# A minibinder for a DUF3987 domain-containing protein

The target is a DUF3987 domain-containing protein from Microbacteriaceae.

Target sequence: MGAQLVGKAFLFAAENELKANELRLLIWMSLKAMDQDKPPRYFAAREESAYGLGRLVPDEPQPFDANAAEATLDREAAFQRVKIATQGLVKSGAIERTRRGQAGNRAEYVLRFGKVA

Starting binder: SEEEKERAVLFMAKGMQVRVDYVIRNEDSDEDIEALEALLETFEDMYEYYRREYPEFKEALDILERSINDFRRFIRRRRRRQ

Predicted structure:
């Protein structure tokens, strides 16, 4: 599994005093990247990263959902948490964005803290 | 190999222990208690996964469990101060 990358994430967090949400996201990225990528890479929609930061991310509301406005606000708050945590990880050097997300393409990040021995 | 997997999981478990010890030592940090609780939930999910998938990795699982118990006690203490 991605246990070795997760271990490296913990060491990086200790050396760089990562905030809790930054470490949560980095652990998630480390598990999703797995050892099969060289270098380790993470691809995700915002919803997937938000899931990694919390267990309950509201689904995109359906038309006519009675709670559509509340669900939209909850989703945007979750996305803001991902954005903030991602910015922190980039600033610390844990990850580097190699592709901006846009229609048809997911954002791509390289895990820079995880050296391959 | 099974040996390599065990070493990797043990390495991860020791990393979690280091992080939990760091959080406890820096209890005067201004970090939000809700963020710390969410981190604890992540650690609990990880433990549950590895306990189910690799029950034979006893040393690693023991370290994970103790670290989570320490973190849980710390969170409980922090909440009482609020």

All structures here are models, and every effect on binding is predicted from them rather than measured.

## Helix 1 and the loop that follows

Round 1 changes M to R at position 16, where the binder's methionine rests against target F10. The variant is less likely to bind, by the model, and the starting design remains the reference, the design to beat. No reliable pose emerges, so the arginine's contacts are unknown. A charge is probably a poor substitute for a greasy side chain against this ring.

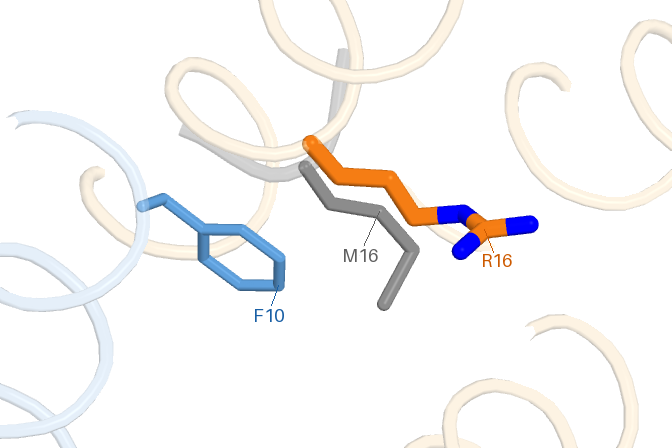
M to R at position 16, laid onto the earlier design's pose, with the old side chain gray, the new one orange and target F10 blue. Each close-up shows one of several predicted models, with close polar atoms joined by dashes; the text goes by what most predictions agree on, which may be fewer bonds.

Round 2 tries E to T at position 31, in the binder's loop. The glutamate lies against target K19 and A20 and hydrogen bonds to the A20 backbone. This change is predicted to be deleterious and is dropped. The complex cannot be placed with confidence; perhaps the short, branched threonine neither reaches that backbone nor suits the shape of the loop.

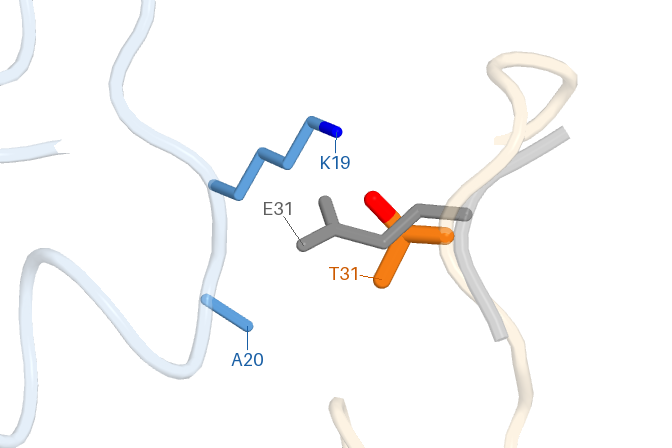
E to T at position 31, with target K19 and A20.

Round 3 replaces the same glutamate and its contacts to target K19 and A20, now with E to P at position 31. The design is far more likely to bind, by the model, and becomes the reference. Proline itself makes no consistent contact. Instead, binder D30 takes over the packing on K19 and the hydrogen bond to the A20 backbone, while binder R19 picks up target A13. Proline restricts the backbone, so it may set the loop in a shape that presents its neighbor to the target.

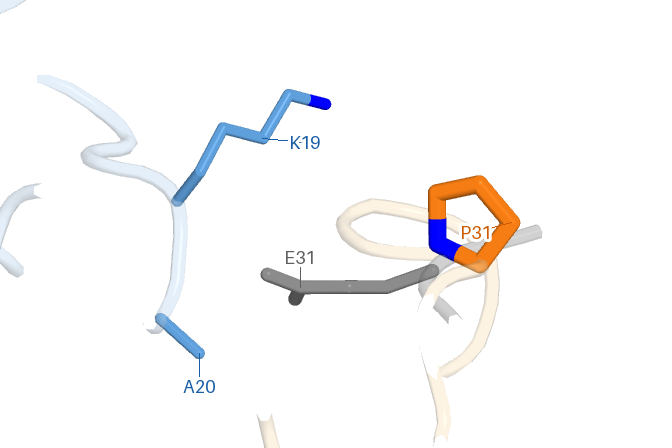
E to P at position 31, with target K19 and A20.

## Helix 2 beside target R24

In round 4 the change is A to G at position 38, whose methyl group touches target R24. It is predicted to be beneficial and joins P31 in the reference. The glycine backbone hydrogen bonds to R24, binder E41 forms a salt bridge with it, and binder T42 adds a hydrogen bond, although binder R19 lets go of target A13. Glycine usually costs a helix some stability, but losing the methyl seems to let the arginine settle among polar partners.

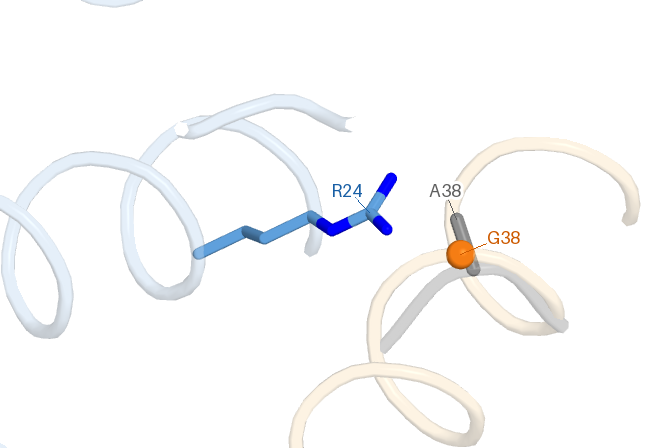
A to G at position 38, with target R24.

## Along the face of helix 1

Round 5 makes Y to F at position 22, removing the hydroxyl from a binder tyrosine that both packs against and hydrogen bonds to target E17. The predicted effect is neutral, so tyrosine stays. Phenylalanine keeps the packing without the hydrogen bond, which suggests that the bond is worth little.

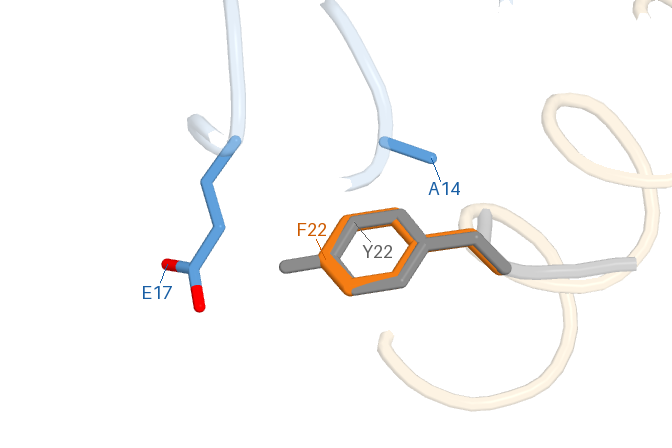
Y to F at position 22, with target A14 and E17.

Binder M12 spreads across target A3, V6, G7 and F10, and round 6 shortens it with M to V at position 12. The variant is about as likely to bind, by the model, and is not kept. Valine reaches only A3 and V6. Elsewhere, binder A8 shifts from target Q4 to A3 and binder M46 meets target I27, while binder F11 loses target L11 and binder Y22 loses its hydrogen bond. The interface apparently adjusts around a smaller hydrophobic residue.

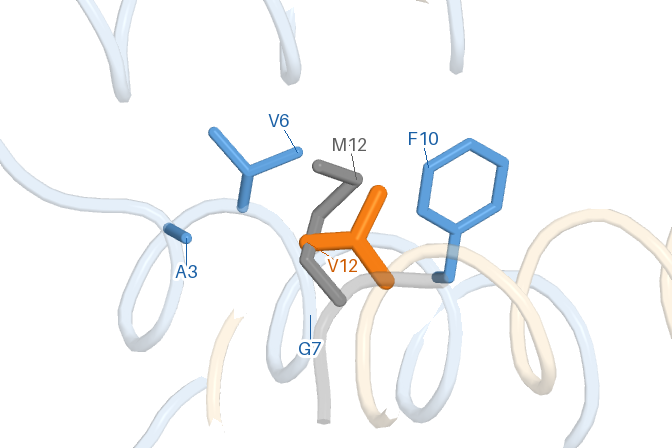
M to V at position 12, with target A3, V6, G7 and F10.

Next door, round 7 tests F to L at position 11. The binder's ring lies along target Q4, G7, K8 and L11. The prediction is deleterious, and phenylalanine is retained. The new leucine only grazes target L11. Since target G7 has no side chain, it likely leaves a shallow surface that a broad, flat ring covers better than leucine can.

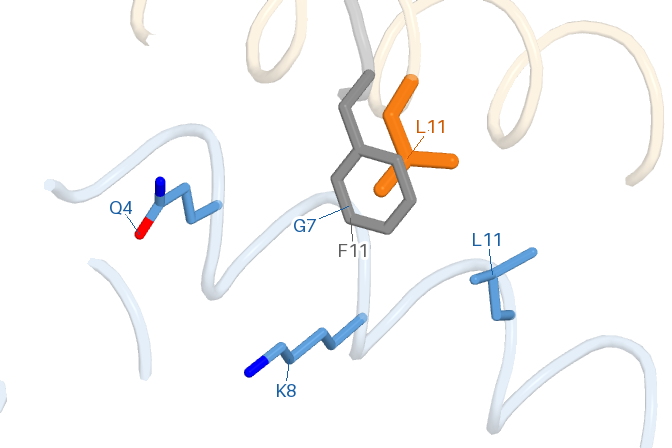
F to L at position 11, with target Q4, G7, K8 and L11.

Round 8 is V to T at position 9, where the binder just brushes target A3. This is predicted to be neutral, and the reference stands. Threonine touches A3 just as lightly, binder A8 gains contact with A3, and binder M12 loses target G7. A polar group on a side chain of similar shape seems harmless at this margin.

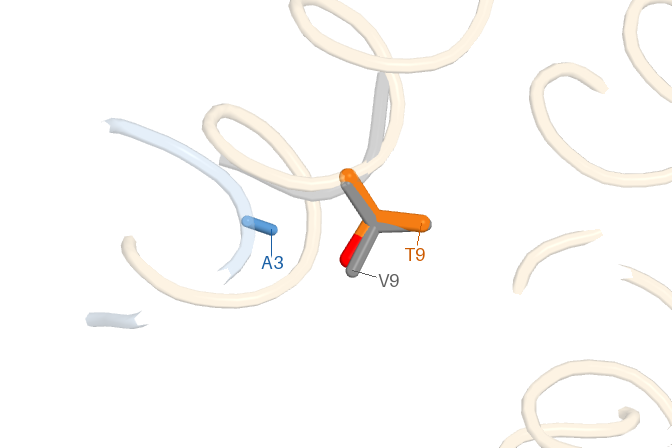
V to T at position 9, with target A3.

## Where helices 1 and 2 meet the target

Round 9 introduces A to S at position 35, a helix 2 residue in only glancing contact with target A20 and N21. By the model, binding is neither more nor less likely, so alanine stays. Serine does hydrogen bond to N21, but a bond in a probably exposed spot may merely replace one to water.

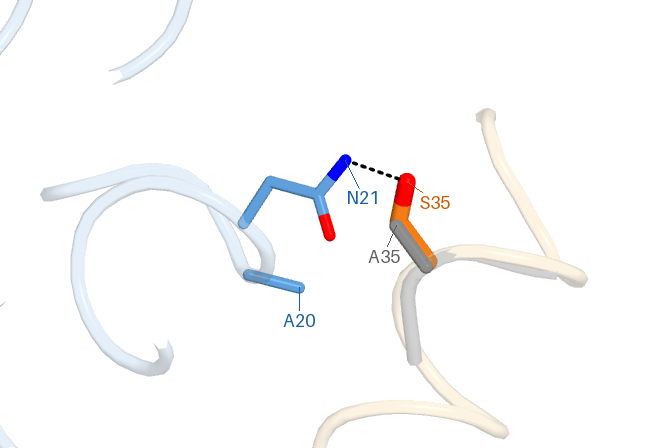
A to S at position 35, with target A20 and N21.

Back on helix 1, round 10 makes G to L at position 15, where the binder's glycine makes faint contact with target F10 and L11. The change is predicted to be strongly deleterious and is discarded. There is no dependable pose to inspect. The likeliest explanation is crowding: the binder helix passes close to the target here, and a leucine would hold the two apart.

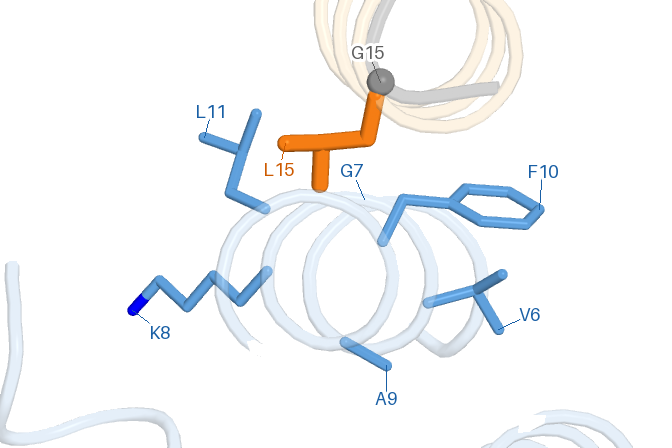
G to L at position 15, laid onto the earlier design's pose, with target V6 through L11.

Round 11 brings T to D at position 42. The binder's threonine hydrogen bonds to target R24 and leans on target I27. The outcome is predicted to be neutral, leaving the reference as it is. Aspartate forms a salt bridge with R24, but binder E41 loses its own and the I27 contact goes, so one ion pair seems simply to replace another. On helix 1, binder R19 trades target F10 for packing and a backbone hydrogen bond at A13, and binder Y22 gains target A14 while losing its hydrogen bond to E17.

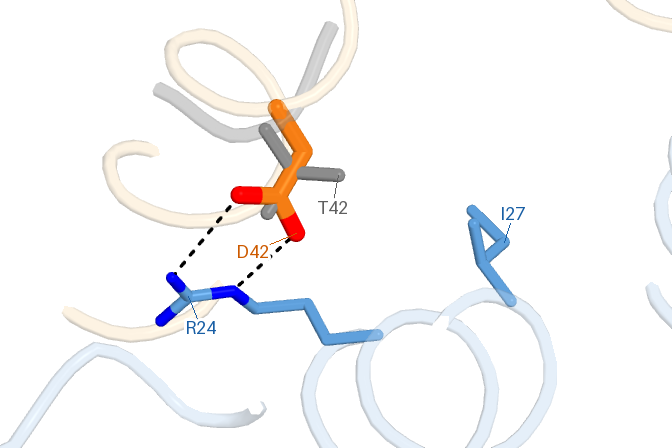
T to D at position 42, with target R24 and I27.

Round 12 changes R to Y at position 19. This binder arginine lies against target F10 and L23 and hydrogen bonds to the backbone of target L18. With tyrosine the design is more likely to bind, by the model, and it becomes the reference, carrying P31 and G38 along. The ring packs against F10, A13 and L23, and the L18 bond is gone. Binder Y22 gains target A14 and gives up its hydrogen bond to E17. The site is largely nonpolar, so an aromatic ring plausibly fills it better than a flexible, charged chain.

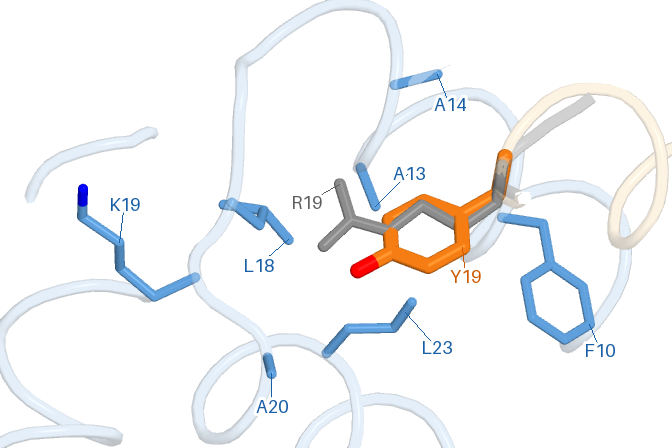
R to Y at position 19, with target F10, A13, L18, L23 and their neighbors.

## The loop and the start of helix 2

Round 13 puts back the original loop residue with P to E at position 31, replacing a proline that has no lasting contact with the target. The reversal is predicted to be neutral, and proline stays. Glutamate recovers its packing on target K19 and A20 and its bond to the A20 backbone, while binder D30 loses its corresponding contacts and binder L36 leaves A20.

Proline's large advantage in round 3 therefore depends on context. With G38 and Y19 present, the rest of the interface may be secure enough that either loop arrangement serves, though the contacts alone do not settle this.

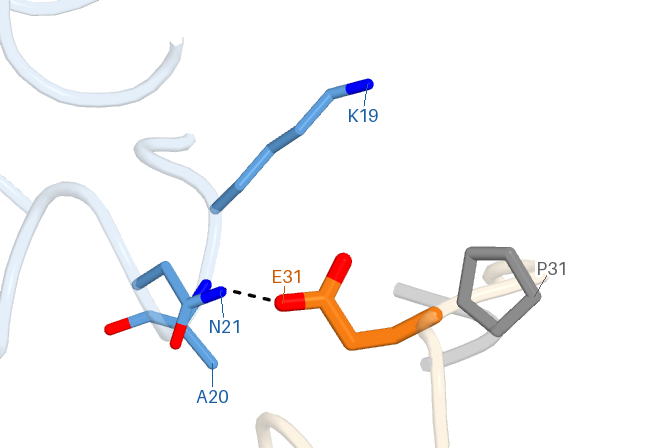
P to E at position 31, with target K19, A20 and N21.

Round 14 tries A to D at position 35, again replacing the alanine that skims target A20 and N21. The model finds the variant about equally likely to bind, and it is not adopted. Aspartate packs against N21 and hydrogen bonds to it, while binder L36 loses target A20. As with serine, a bond to N21 appears to buy little.

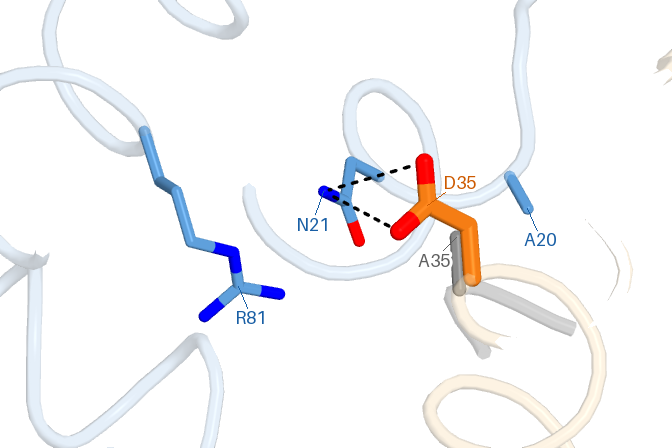
A to D at position 35, with target A20, N21 and R81.

## Helices 1 and 3

Round 15 is M to L at position 12, the binder methionine covering target A3, V6, G7 and F10. Its predicted effect is neutral, so methionine remains. Leucine keeps A3, V6 and F10, binder M46 gains target I27, and binder A8 loses target Q4. Taken with valine, this suggests that the site accepts aliphatic side chains of several shapes.

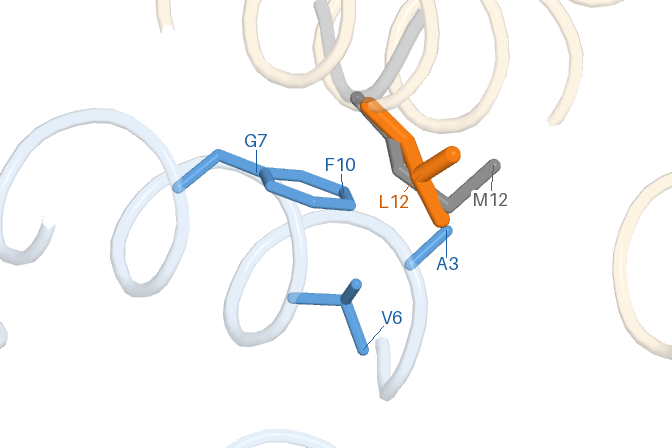
M to L at position 12, with target A3, V6, G7 and F10.

Round 16 makes F to E at position 74, a helix 3 residue with no persistent target contact. The change is predicted to be neutral and is not carried forward. Glutamate does not engage the target either, which probably explains the indifference, though this says little about the binder's own stability.

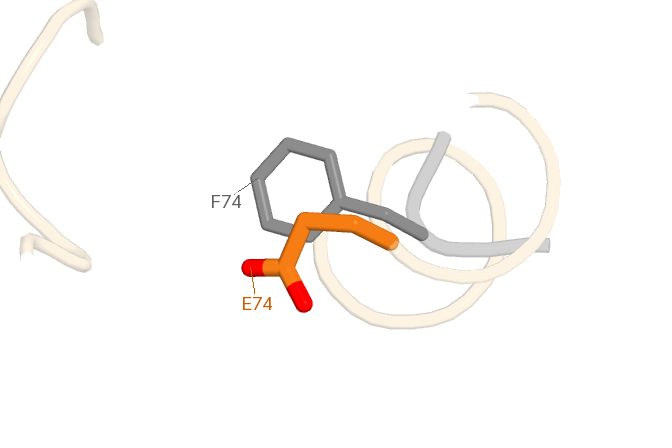
F to E at position 74, with no target residue near enough to draw.

## What the target wants

The best design is the one from round 12, combining R to Y at position 19, E to P at position 31 and A to G at position 38. Its modelled interface is confident, and it is far more likely to bind than the starting design, by the model.

Final binder: SEEEKERAVLFMAKGMQVYVDYVIRNEDSDPDIEALEGLLETFEDMYEYYRREYPEFKEALDILERSINDFRRFIRRRRRRQ

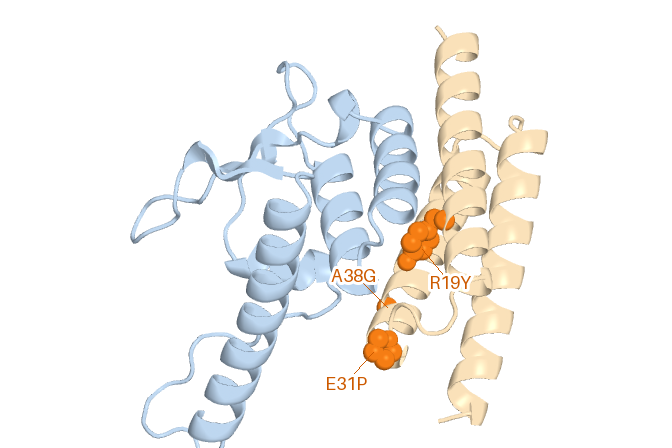
The whole final complex, with the target pale blue, the binder pale orange and side chains that differ from the start as orange spheres.

The predictions favor a hydrophobic cover over target F10, supplied by binder M12, M16, Y19, F43 and M46, with binder L39 against nearby target A20, L23 and R24. Position 19 does better with tyrosine than arginine, and position 11 does better with phenylalanine than leucine over target G7. Position 12 accepts methionine, leucine or valine.

The predictions also favor room where the partners come close: glycine at binder position 15, and glycine at 38 so that target R24 can reach the binder's backbone and polar side chains at 41 and 42. In the loop, they favor an acidic residue bonded to the target's A20 backbone, either D30 beside P31 or, with G38 and Y19 in place, E31.

The changes to avoid, by the model, are bulk at binder position 15 above all, then arginine at 16, leucine at 11 and threonine at 31. Extra hydrogen bonds to target N21, or moving the R24 salt bridge to binder position 42, bring no predicted gain.